# A nanobody against a mercuric resistance operon regulator

The target is the mercuric resistance operon regulatory protein from Caldilineae.

Target sequence: MQGLTIGKLAQAAGVNVETIRYYERRGLLPEPPRTPSGYRQYDAESVRRVRFIKEAQALGFTLEEVGELLALRVDAETTCETVRRRAERKVAQIQEKIQALHQLQTVLEEMIDACAQGGPTGECPILETLNRRAERREG

Starting nanobody, numbered sequentially along its chain: QVQLQESGGGLVQAGGSLRLSCKASGIILSKYLNTWYRQAPGKERELVALITPEGVAVTVDSVKGRFTISRDNVQNTVYLEMNNLKPEDTAVYYCNADIFFYLLDYWGQGTQVTVSS

The predicted pose of the binder on its target:
């Protein structure tokens, strides 16, 4: 079986090789088969998986949460009921993230409106709002 | 409905060239990872080449310098240009698009490539 080298996987996924090795250590990316010469052979599934991990992290999922999302894949040992329960839990997790992103979107839209209404007089309400949120986290 | 339709296969002499096409309907190929696989008789299906939404194209080492993957976003078509063909390239070639991360992908029906020595 032939596949991609780790360098070509990194190129296709838009990450560096160190990131791929990190994902392997964290159990997020299975160790691939090797050639007789000892080189790793990654399949297109590895490309899809690394791209998913990268995108999910950008959306604010932790690596632990990403691992739970990746566990949705069905294999020969998984029952239909187990798949349904796993999927239901993952949908709930995704819905929580969607709600958090909608809240962030709303805050940013309010800040944009505040800056537009503030006009050219100097102080940016967006910066004031961000400072207030940062101060609240210190409490 | 998502459909992937391969074409361009056939019989060719060793050293010859073919260009495979995979035309998609029901999806926009440039939003997803597009992959060519091949399967020789009695062997497992194996990766040949892939192209990302960003246009990054990679091939496996056994076809490096001989095969090129590309995508025409206007025609919604992925190509595999195969040059300097060898008998070991004989296989059914399949295109694949990942429609819905990890949970769903689509395959074409395959197109036969036969390279005679």
């Amino acid at each position: 079986m032939q596949g991609l080298t780790i360098g070509k996987l990194a190129q296709a996924a838009g990450v560096n090789v160190e990131t791929i090795r990190y994902y392997e250590r964290r159990g997020l990316l299975p160790e691939p088969p090797r050639t007789p010469s000892g080189y790793r052979q990654y399949d297109a599934e590895s490309v899809r998986r690394v791209r998913f991990i990268k995108e999910a992290q950008a959306l604010g999922f932790t690596l632990e949460e990403v691992g739970e999302l990746l566990a949705l894949r069905v294999d020969a040992e998984t029952t239909c009921e187990t798949v349904r329960r796993r999927a239901e839990r993952k949908v709930a997790q995704i819905q929580e993230k969607i709600q958090a992103l909608h809240q962030l979107q709303t805050v940013l839209e309010e800040m944009i409106d505040a800056c537009a209404q503030g006009g050219p007089t100097g102080e940016c309400p967006i910066l004031e709002t961000l400072n207030r949120r940062a101060e609240r986290r210190e409490g | 409905q998502v459909q992937l339709q391969e074409s361009g296969g056939g019989l060719v002499q060793a050293g010859g060239s073919l260009r495979l096409s995979c035309k998609a309907s029901g999806i926009i190929l440039s939003k997803y990872l597009n992959t060519w696989y091949r399967q020789a008789p009695g062997k497992e299906r194996e990766l040949v080449a892939l192209i990302t939404p960003e246009g990054v194209a990679v091939t496996v080492d056994s076809v490096k310098g001989r095969f090129t993957i590309s995508r025409d976003n206007v025609q919604n078509t992925v190509y595999l240009e195969m040059n300097n063909l060898k008998p070991e390239d004989t296989a059914v070639y399949y295109c694949n698009a990942d429609i819905f991360f990890y949970l769903l992908d689509y395959w074409g029906q395959g197109t036969q490539v036969t390279v005679s020595s």

Every structure and every judgment of binding here comes from computational prediction, not from measurement.

## The aromatic residues of CDR3 and the tip of CDR2

Per the model, the replacement F101M probably does not alter affinity for the target. The binder's Phe101, in CDR3, rests against the target's Phe52. Methionine keeps that contact and also reaches the target's Arg49 and Leu70, so a flexible nonpolar chain seems able to stand in for the ring here. The starting design remains the parent sequence.

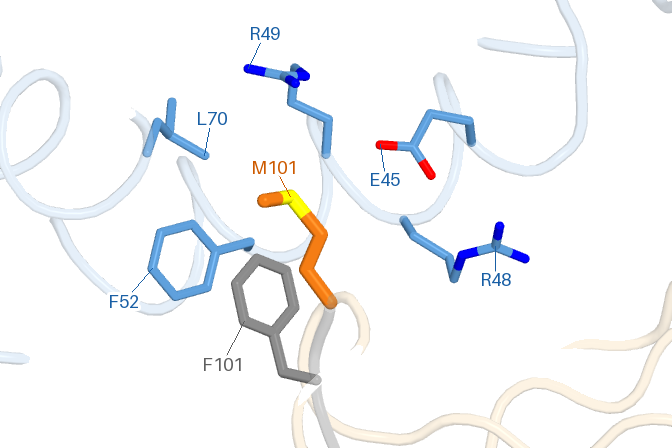
F101M near the target's Arg49, Phe52 and Leu70, with the old side chain in gray, the new one in orange and target residues in blue. Here and below, any dashes link polar atoms that lie close in one sampled model; a bond that most other predictions lack is treated as absent in the text.

If P53G and Y102W are made together, binding is likely to be poorer. In CDR2, Pro53 lies against the target's Arg51, which glycine only grazes. In CDR3, Tyr102 hydrogen-bonds to the target's Glu45 and Arg49, while tryptophan gives up those bonds and leans on Phe52 and Arg73. Either the looser CDR2 or the lost polar contacts could be responsible, and neither replacement is kept.

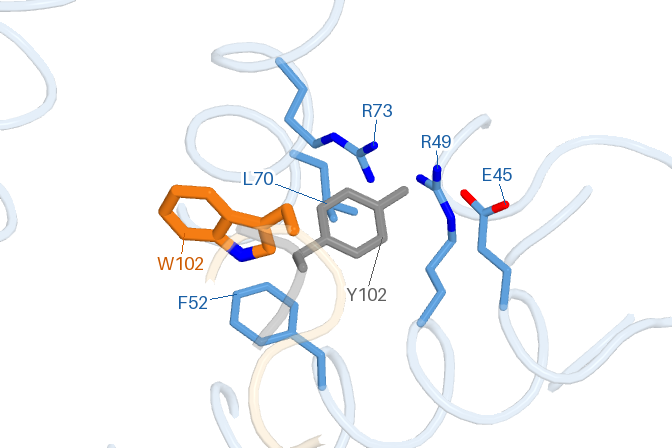
Y102W among the target's Glu45, Arg49, Phe52, Leu70 and Arg73.

## Around the target's Arg48 and Lys8

If the binder undergoes D98A, its complex with the target is predicted to form more readily. Asp98 of CDR3 makes a salt bridge with the target's Arg48, whereas alanine simply touches that arginine. A salt bridge need not be a net gain: a carboxylate in a tight space must shed its water, and that cost may outweigh the attraction here. This variant becomes the parent sequence.

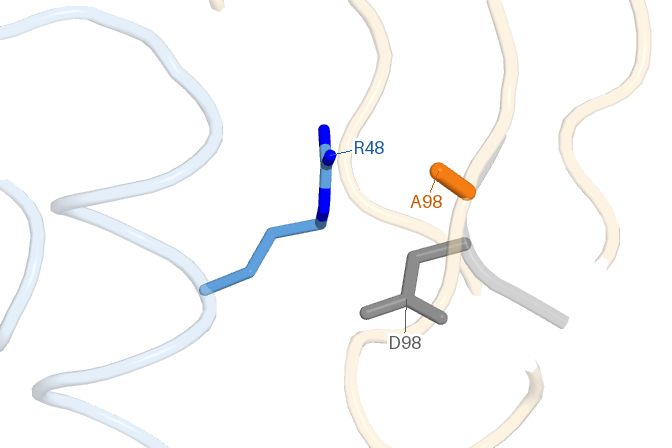
D98A beside the target's Arg48.

According to the model, T59E probably leaves affinity unchanged. The binder's Thr59, in CDR2, makes a backbone hydrogen bond to the target's Lys8, and glutamate makes the same bond without adding a salt bridge. A main-chain contact can be largely indifferent to the side chain, which would explain the result. Thr59 stays.

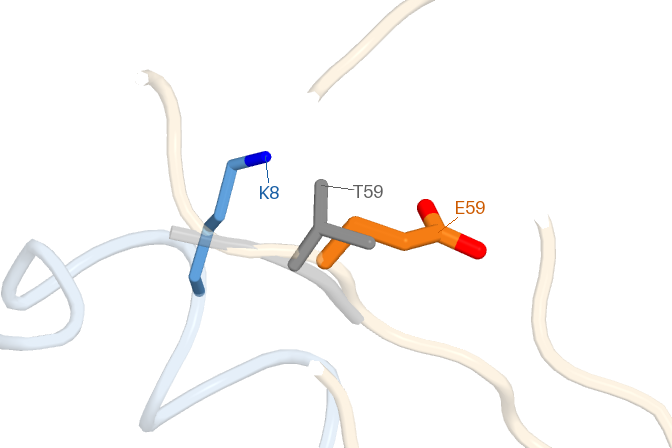
T59E beside the target's Lys8.

If A98V is made, binding is likely to be poorer. Valine touches the target's Arg48 just as alanine does, and the binder's Tyr102 even gains contacts with Glu45 and Arg48, so the contacts do not explain the decline. Since alanine fares better than both aspartate and valine, the position may simply favor a small side chain. Ala98 is retained.

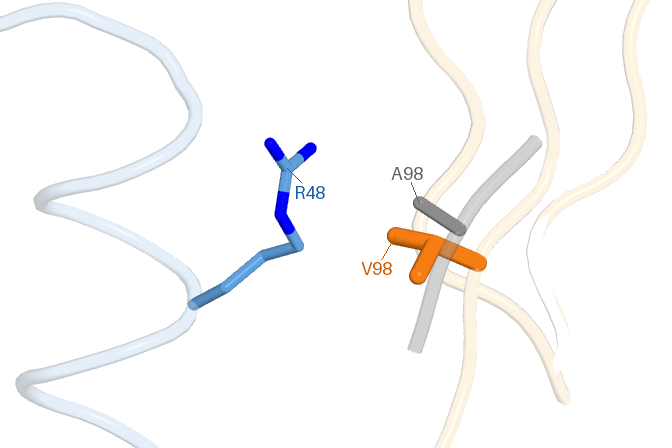
A98V beside the target's Arg48.

With L103V, the complex is expected to form about as readily as before. Leu103 of CDR3 only brushes the target's Arg73 and Ala76, and the shorter valine has no consistent partner. Little seems to be at stake at this edge of the interface, and the parent sequence stands.

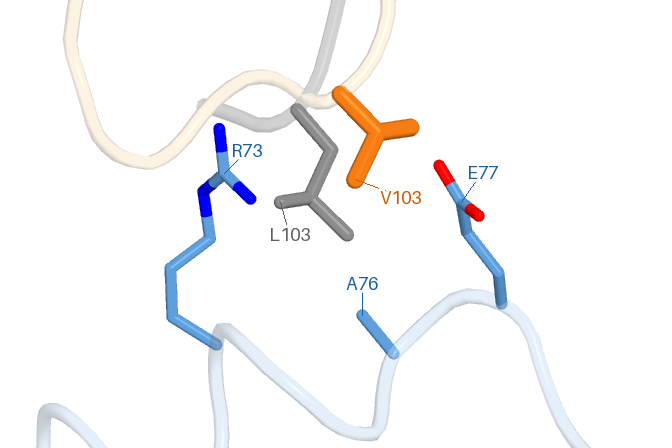
L103V near the target's Arg73, Ala76 and Glu77.

Per the model, F101G probably lowers affinity by a large margin. Glycine makes a backbone hydrogen bond to the target's Arg48 but has no side chain to cover Phe52, which the binder's Leu103 now meets instead. In CDR2, Leu50 loses the target's Ala44 and Val58 loses Gln11. Given that methionine is tolerated, nonpolar bulk at position 101 appears to help seat the whole binder. Phe101 is kept.

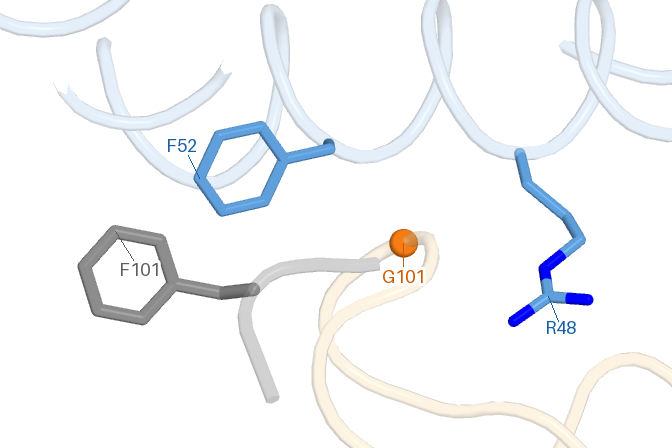
F101G with the target's Arg48 and Phe52, the old binder superimposed on the new pose.

## CDR1 and CDR2 along the helix from Ala44 to Arg51

If E54G is made, binding is likely to be weaker. The binder's Glu54, in CDR2, forms a salt bridge with the target's Arg51, and glycine leaves only a glancing contact. Unlike the acid at position 98, this one appears to repay its cost, although the flexibility of glycine could also contribute to the decline. The replacement is dropped.

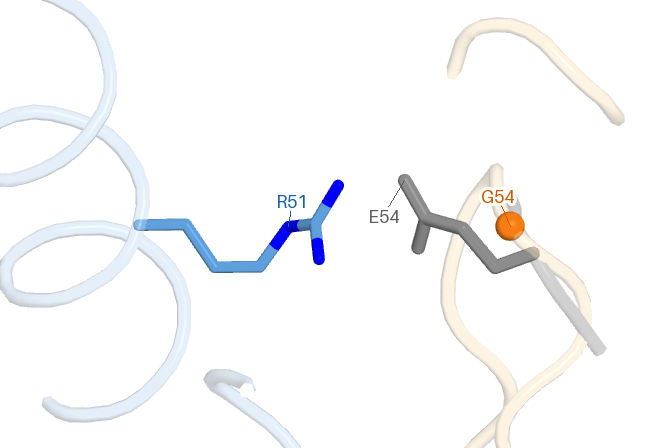
E54G beside the target's Arg51.

If the binder undergoes both L33P and L50Q, the complex is predicted to form far less readily. In the parent sequence, Leu33 of CDR1 sits against the target's Ala44, Val47 and Arg48, and Leu50 of CDR2 also meets Ala44. The variant cannot be placed reliably on the target, so its contacts are unknown. Proline may distort the backbone, and glutamine brings a polar amide to a nonpolar patch, but their effects cannot be separated. Both leucines stay.

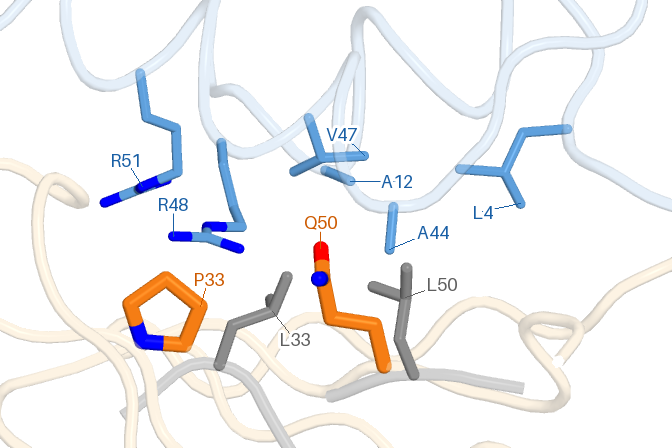
L33P and L50Q with target residues including Ala44, Val47 and Arg48.

## CDR3 between the target's Arg48 and Arg73

The model suggests that F100P does not alter affinity. At this stage the binder's Phe100 spreads across the target's Glu45, Arg48, Arg49, Phe52, Leu70 and Arg73, while proline touches only Arg48. New backbone hydrogen bonds may compensate, running from the binder's Ile99 and Tyr102 to Arg48 and from Phe101 to Arg73. The loop seems to have more than one workable arrangement, and Phe100 is left in place.

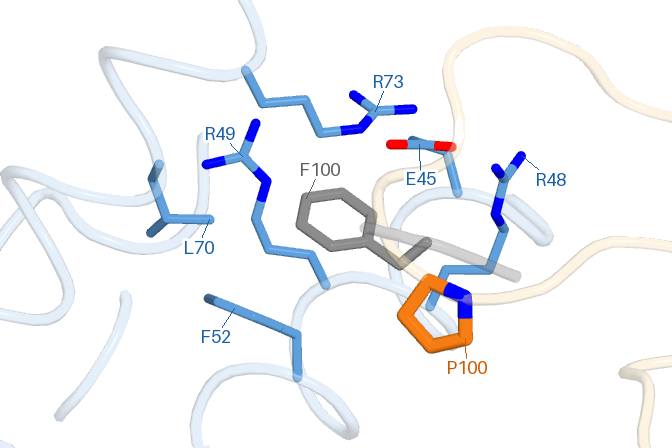
F100P with the target's Glu45, Arg48, Arg49, Phe52, Leu70 and Arg73.

If I99E is made, binding is likely to be comparable. The binder's Ile99 makes only marginal contact with the target's Arg48. Glutamate engages that arginine through a backbone hydrogen bond, with no salt bridge, and the neighboring Phe100 trades the target's Phe52 for Arg51. The rearrangement brings no evident advantage and is not carried forward.

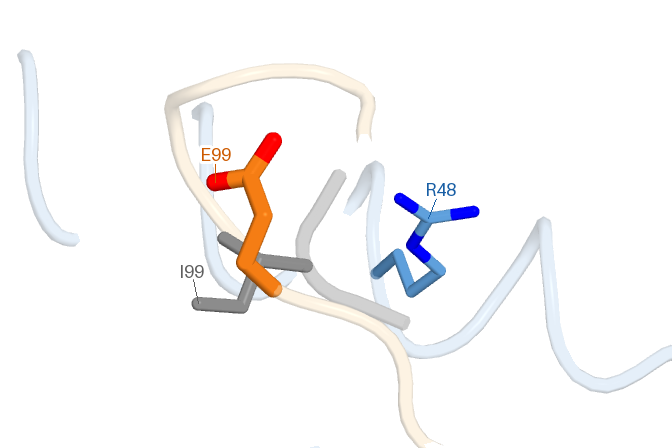
I99E beside the target's Arg48.

If the binder undergoes L103N, the complex is expected to form just as readily. Asparagine turns the leucine's faint contact with the target's Arg73 into a hydrogen bond. At an interface rim, water competes for such bonds, which may be why leucine, valine and asparagine all fare alike. The parent sequence is unchanged.

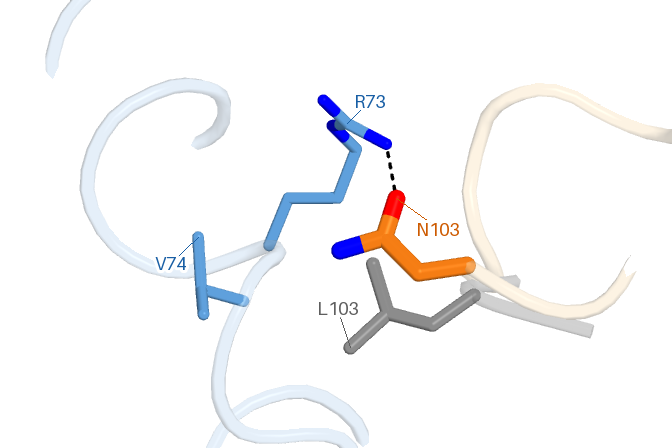
L103N near the target's Arg73 and Val74, the old binder superimposed on the new pose.

## CDR2 and CDR3 around the target's Arg51 and Phe52

Per the model, E54D and I99T together probably boost affinity. Asp54 keeps the salt bridge to the target's Arg51 with a shorter, less flexible side chain, and Thr99 makes a backbone hydrogen bond to Arg48. The binder's Phe100 moves from the target's Phe52 to Arg51, and Phe101 gains Glu55. Neither replacement is tested alone, and I99E produces the same hydrogen bond and Phe100 shift without benefit, so those features are not a sufficient explanation. The double variant becomes the parent sequence.

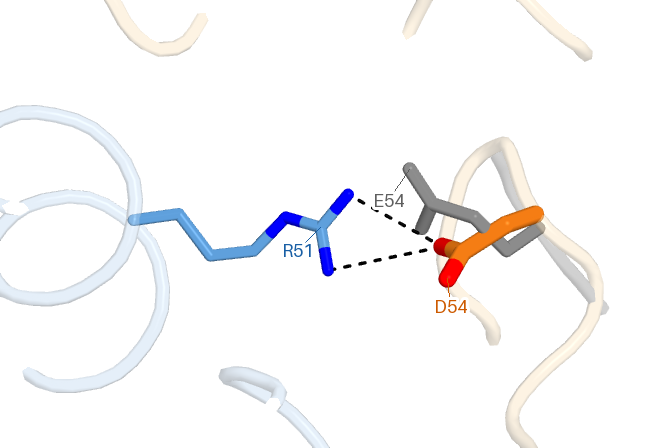
E54D beside the target's Arg51.

If V56I is made, binding is likely to be much the same. Valine and isoleucine at this CDR2 position both lie against the target's Gln11, so the extra carbon finds no new partner. Elsewhere, the binder's Phe101 loses the target's Glu55, apparently at little cost. Val56 stays.

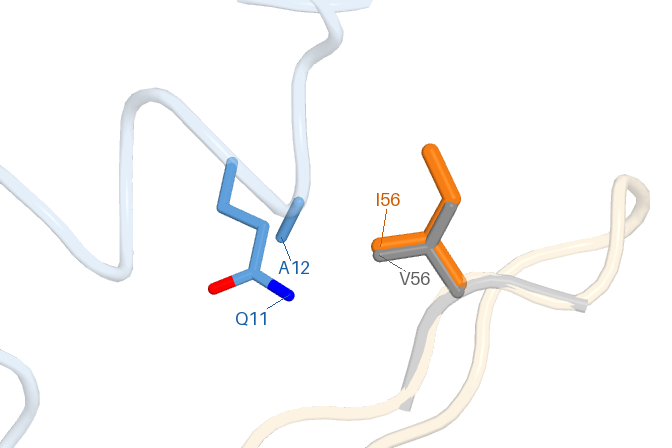
V56I near the target's Gln11 and Ala12.

If the binder undergoes F100M, the complex is predicted to form less readily. Phe100 now touches both Arg48 and Arg51 of the target, and methionine holds only Arg51. The binder's Thr99 loses its backbone bond to Arg48, Phe101 loses Glu55 and Leu103 loses Arg73, though Tyr102 gains Glu45 and Arg49. Since proline is tolerated in an earlier parent sequence, the cause may be less the missing aromatic ring than a flexible chain unsettling this arrangement of the loop. Phe100 is retained.

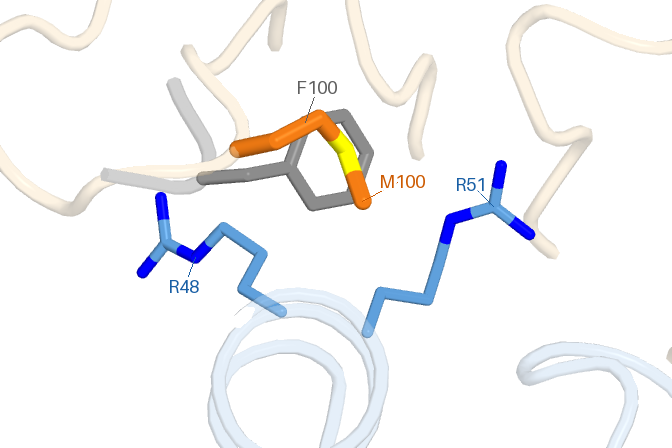
F100M with the target's Arg48 and Arg51.

In the model, F100L combined with F101M probably lowers affinity. Leu100 still meets the target's Arg48 and Arg51, and Met101 keeps Phe52 but not Glu55. Farther away, the framework residues Leu47, Val60 and Ser62 lose contacts with the target's Gln2, including hydrogen bonds. Reshaping CDR3 may therefore shift the whole binder, though neither replacement can be singled out. The pair is not adopted.

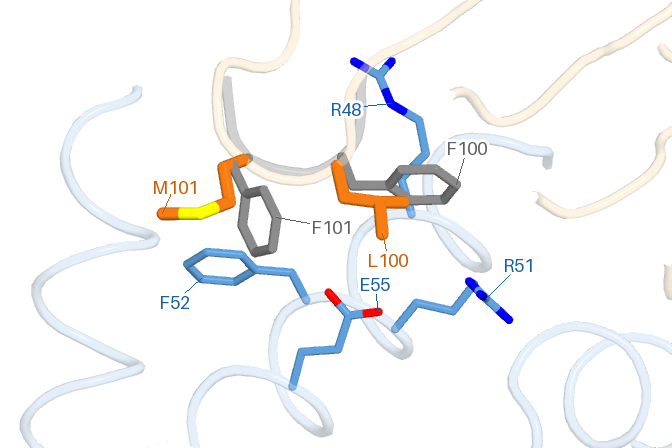
F100L and F101M with the target's Arg48, Arg51, Phe52 and Glu55.

If L50K and F101L are made together, binding is likely to be far poorer. The binder's Leu50 normally meets the target's Ala44, and Phe101 meets Phe52 and Glu55, but the variant yields no dependable arrangement of the complex. A lysine charge on a nonpolar patch near the target's arginines is a plausible cause, consistent with the earlier variant containing L50Q. Position 50 is never changed alone, however, and F101L may contribute. Neither is kept.

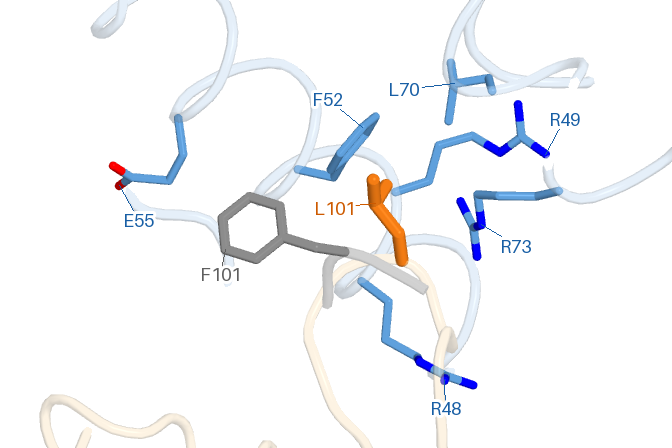
F101L with target residues including Phe52 and Glu55, the variant superimposed on the earlier design's pose.

If the binder undergoes V56I and F101M, the complex is expected to form less readily. Ile56 keeps the target's Gln11, and Met101 keeps Phe52 while losing Glu55. The binder's Leu33 gains Ala44 and Phe100 gains Phe52, but Asp105 loses its salt bridge with the target's Arg48. Each replacement is neutral alone, although that result for F101M comes from the starting design, so tolerance apparently need not carry over to another sequence. The parent sequence stands.

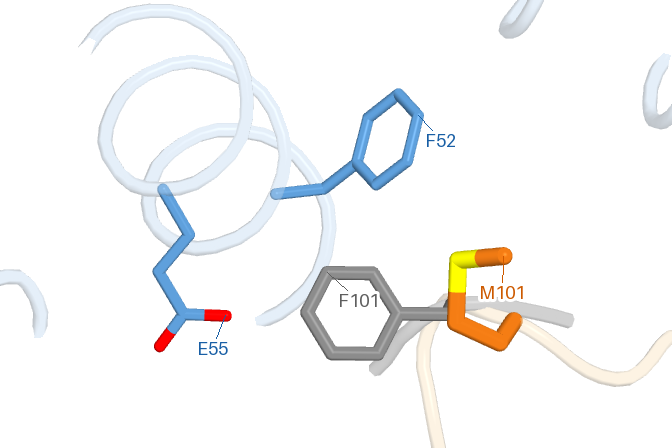
F101M with the target's Phe52 and Glu55.

## The interface as a whole

The best design carries E54D, D98A and I99T. It is predicted to bind far better than the starting nanobody, and its modelled interface is of moderate confidence.

Final sequence: QVQLQESGGGLVQAGGSLRLSCKASGIILSKYLNTWYRQAPGKERELVALITPDGVAVTVDSVKGRFTISRDNVQNTVYLEMNNLKPEDTAVYYCNAATFFYLLDYWGQGTQVTVSS

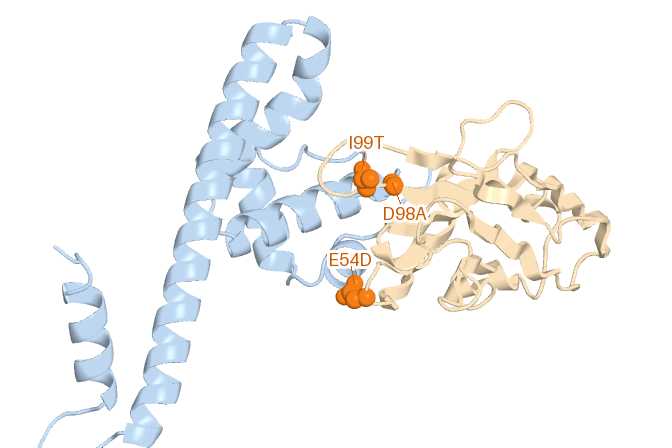
The final complex, with the target in pale blue, the binder in pale orange and the side chains that differ from the start as orange spheres.

The predictions favor a binder that covers the target's helical face from Ala44 to Glu55. They favor a small side chain at binder position 98 against the target's Arg48, an acid at 54 paired with Arg51, and a large nonpolar residue at 101 over Phe52. In the final loop, phenylalanine is the best-supported choice at both 100 and 101. Asp54 and Thr99 are supported as a pair, and the leucines at 33 and 50, facing Val47 and Ala44, are best preserved, though that evidence comes only from double replacements.

The final model also links the binder's Glu46, Leu47 and Ser62 to the target's Gln2, and Asp105 to Arg48, but none of these positions is varied. Positions 56, 59 and 103 accept the single replacements tried without predicted gain.

The predictions argue against glycine at 54 or 101, aspartate or valine at 98, and methionine at 100. They also counsel caution with polar or charged residues at 50, proline at 33, and the pairing of Gly53 with Trp102. Above all, they favor fit over the mere addition of polar contacts: an acid appears useful at position 54 facing Arg51, yet costly at position 98 facing Arg48.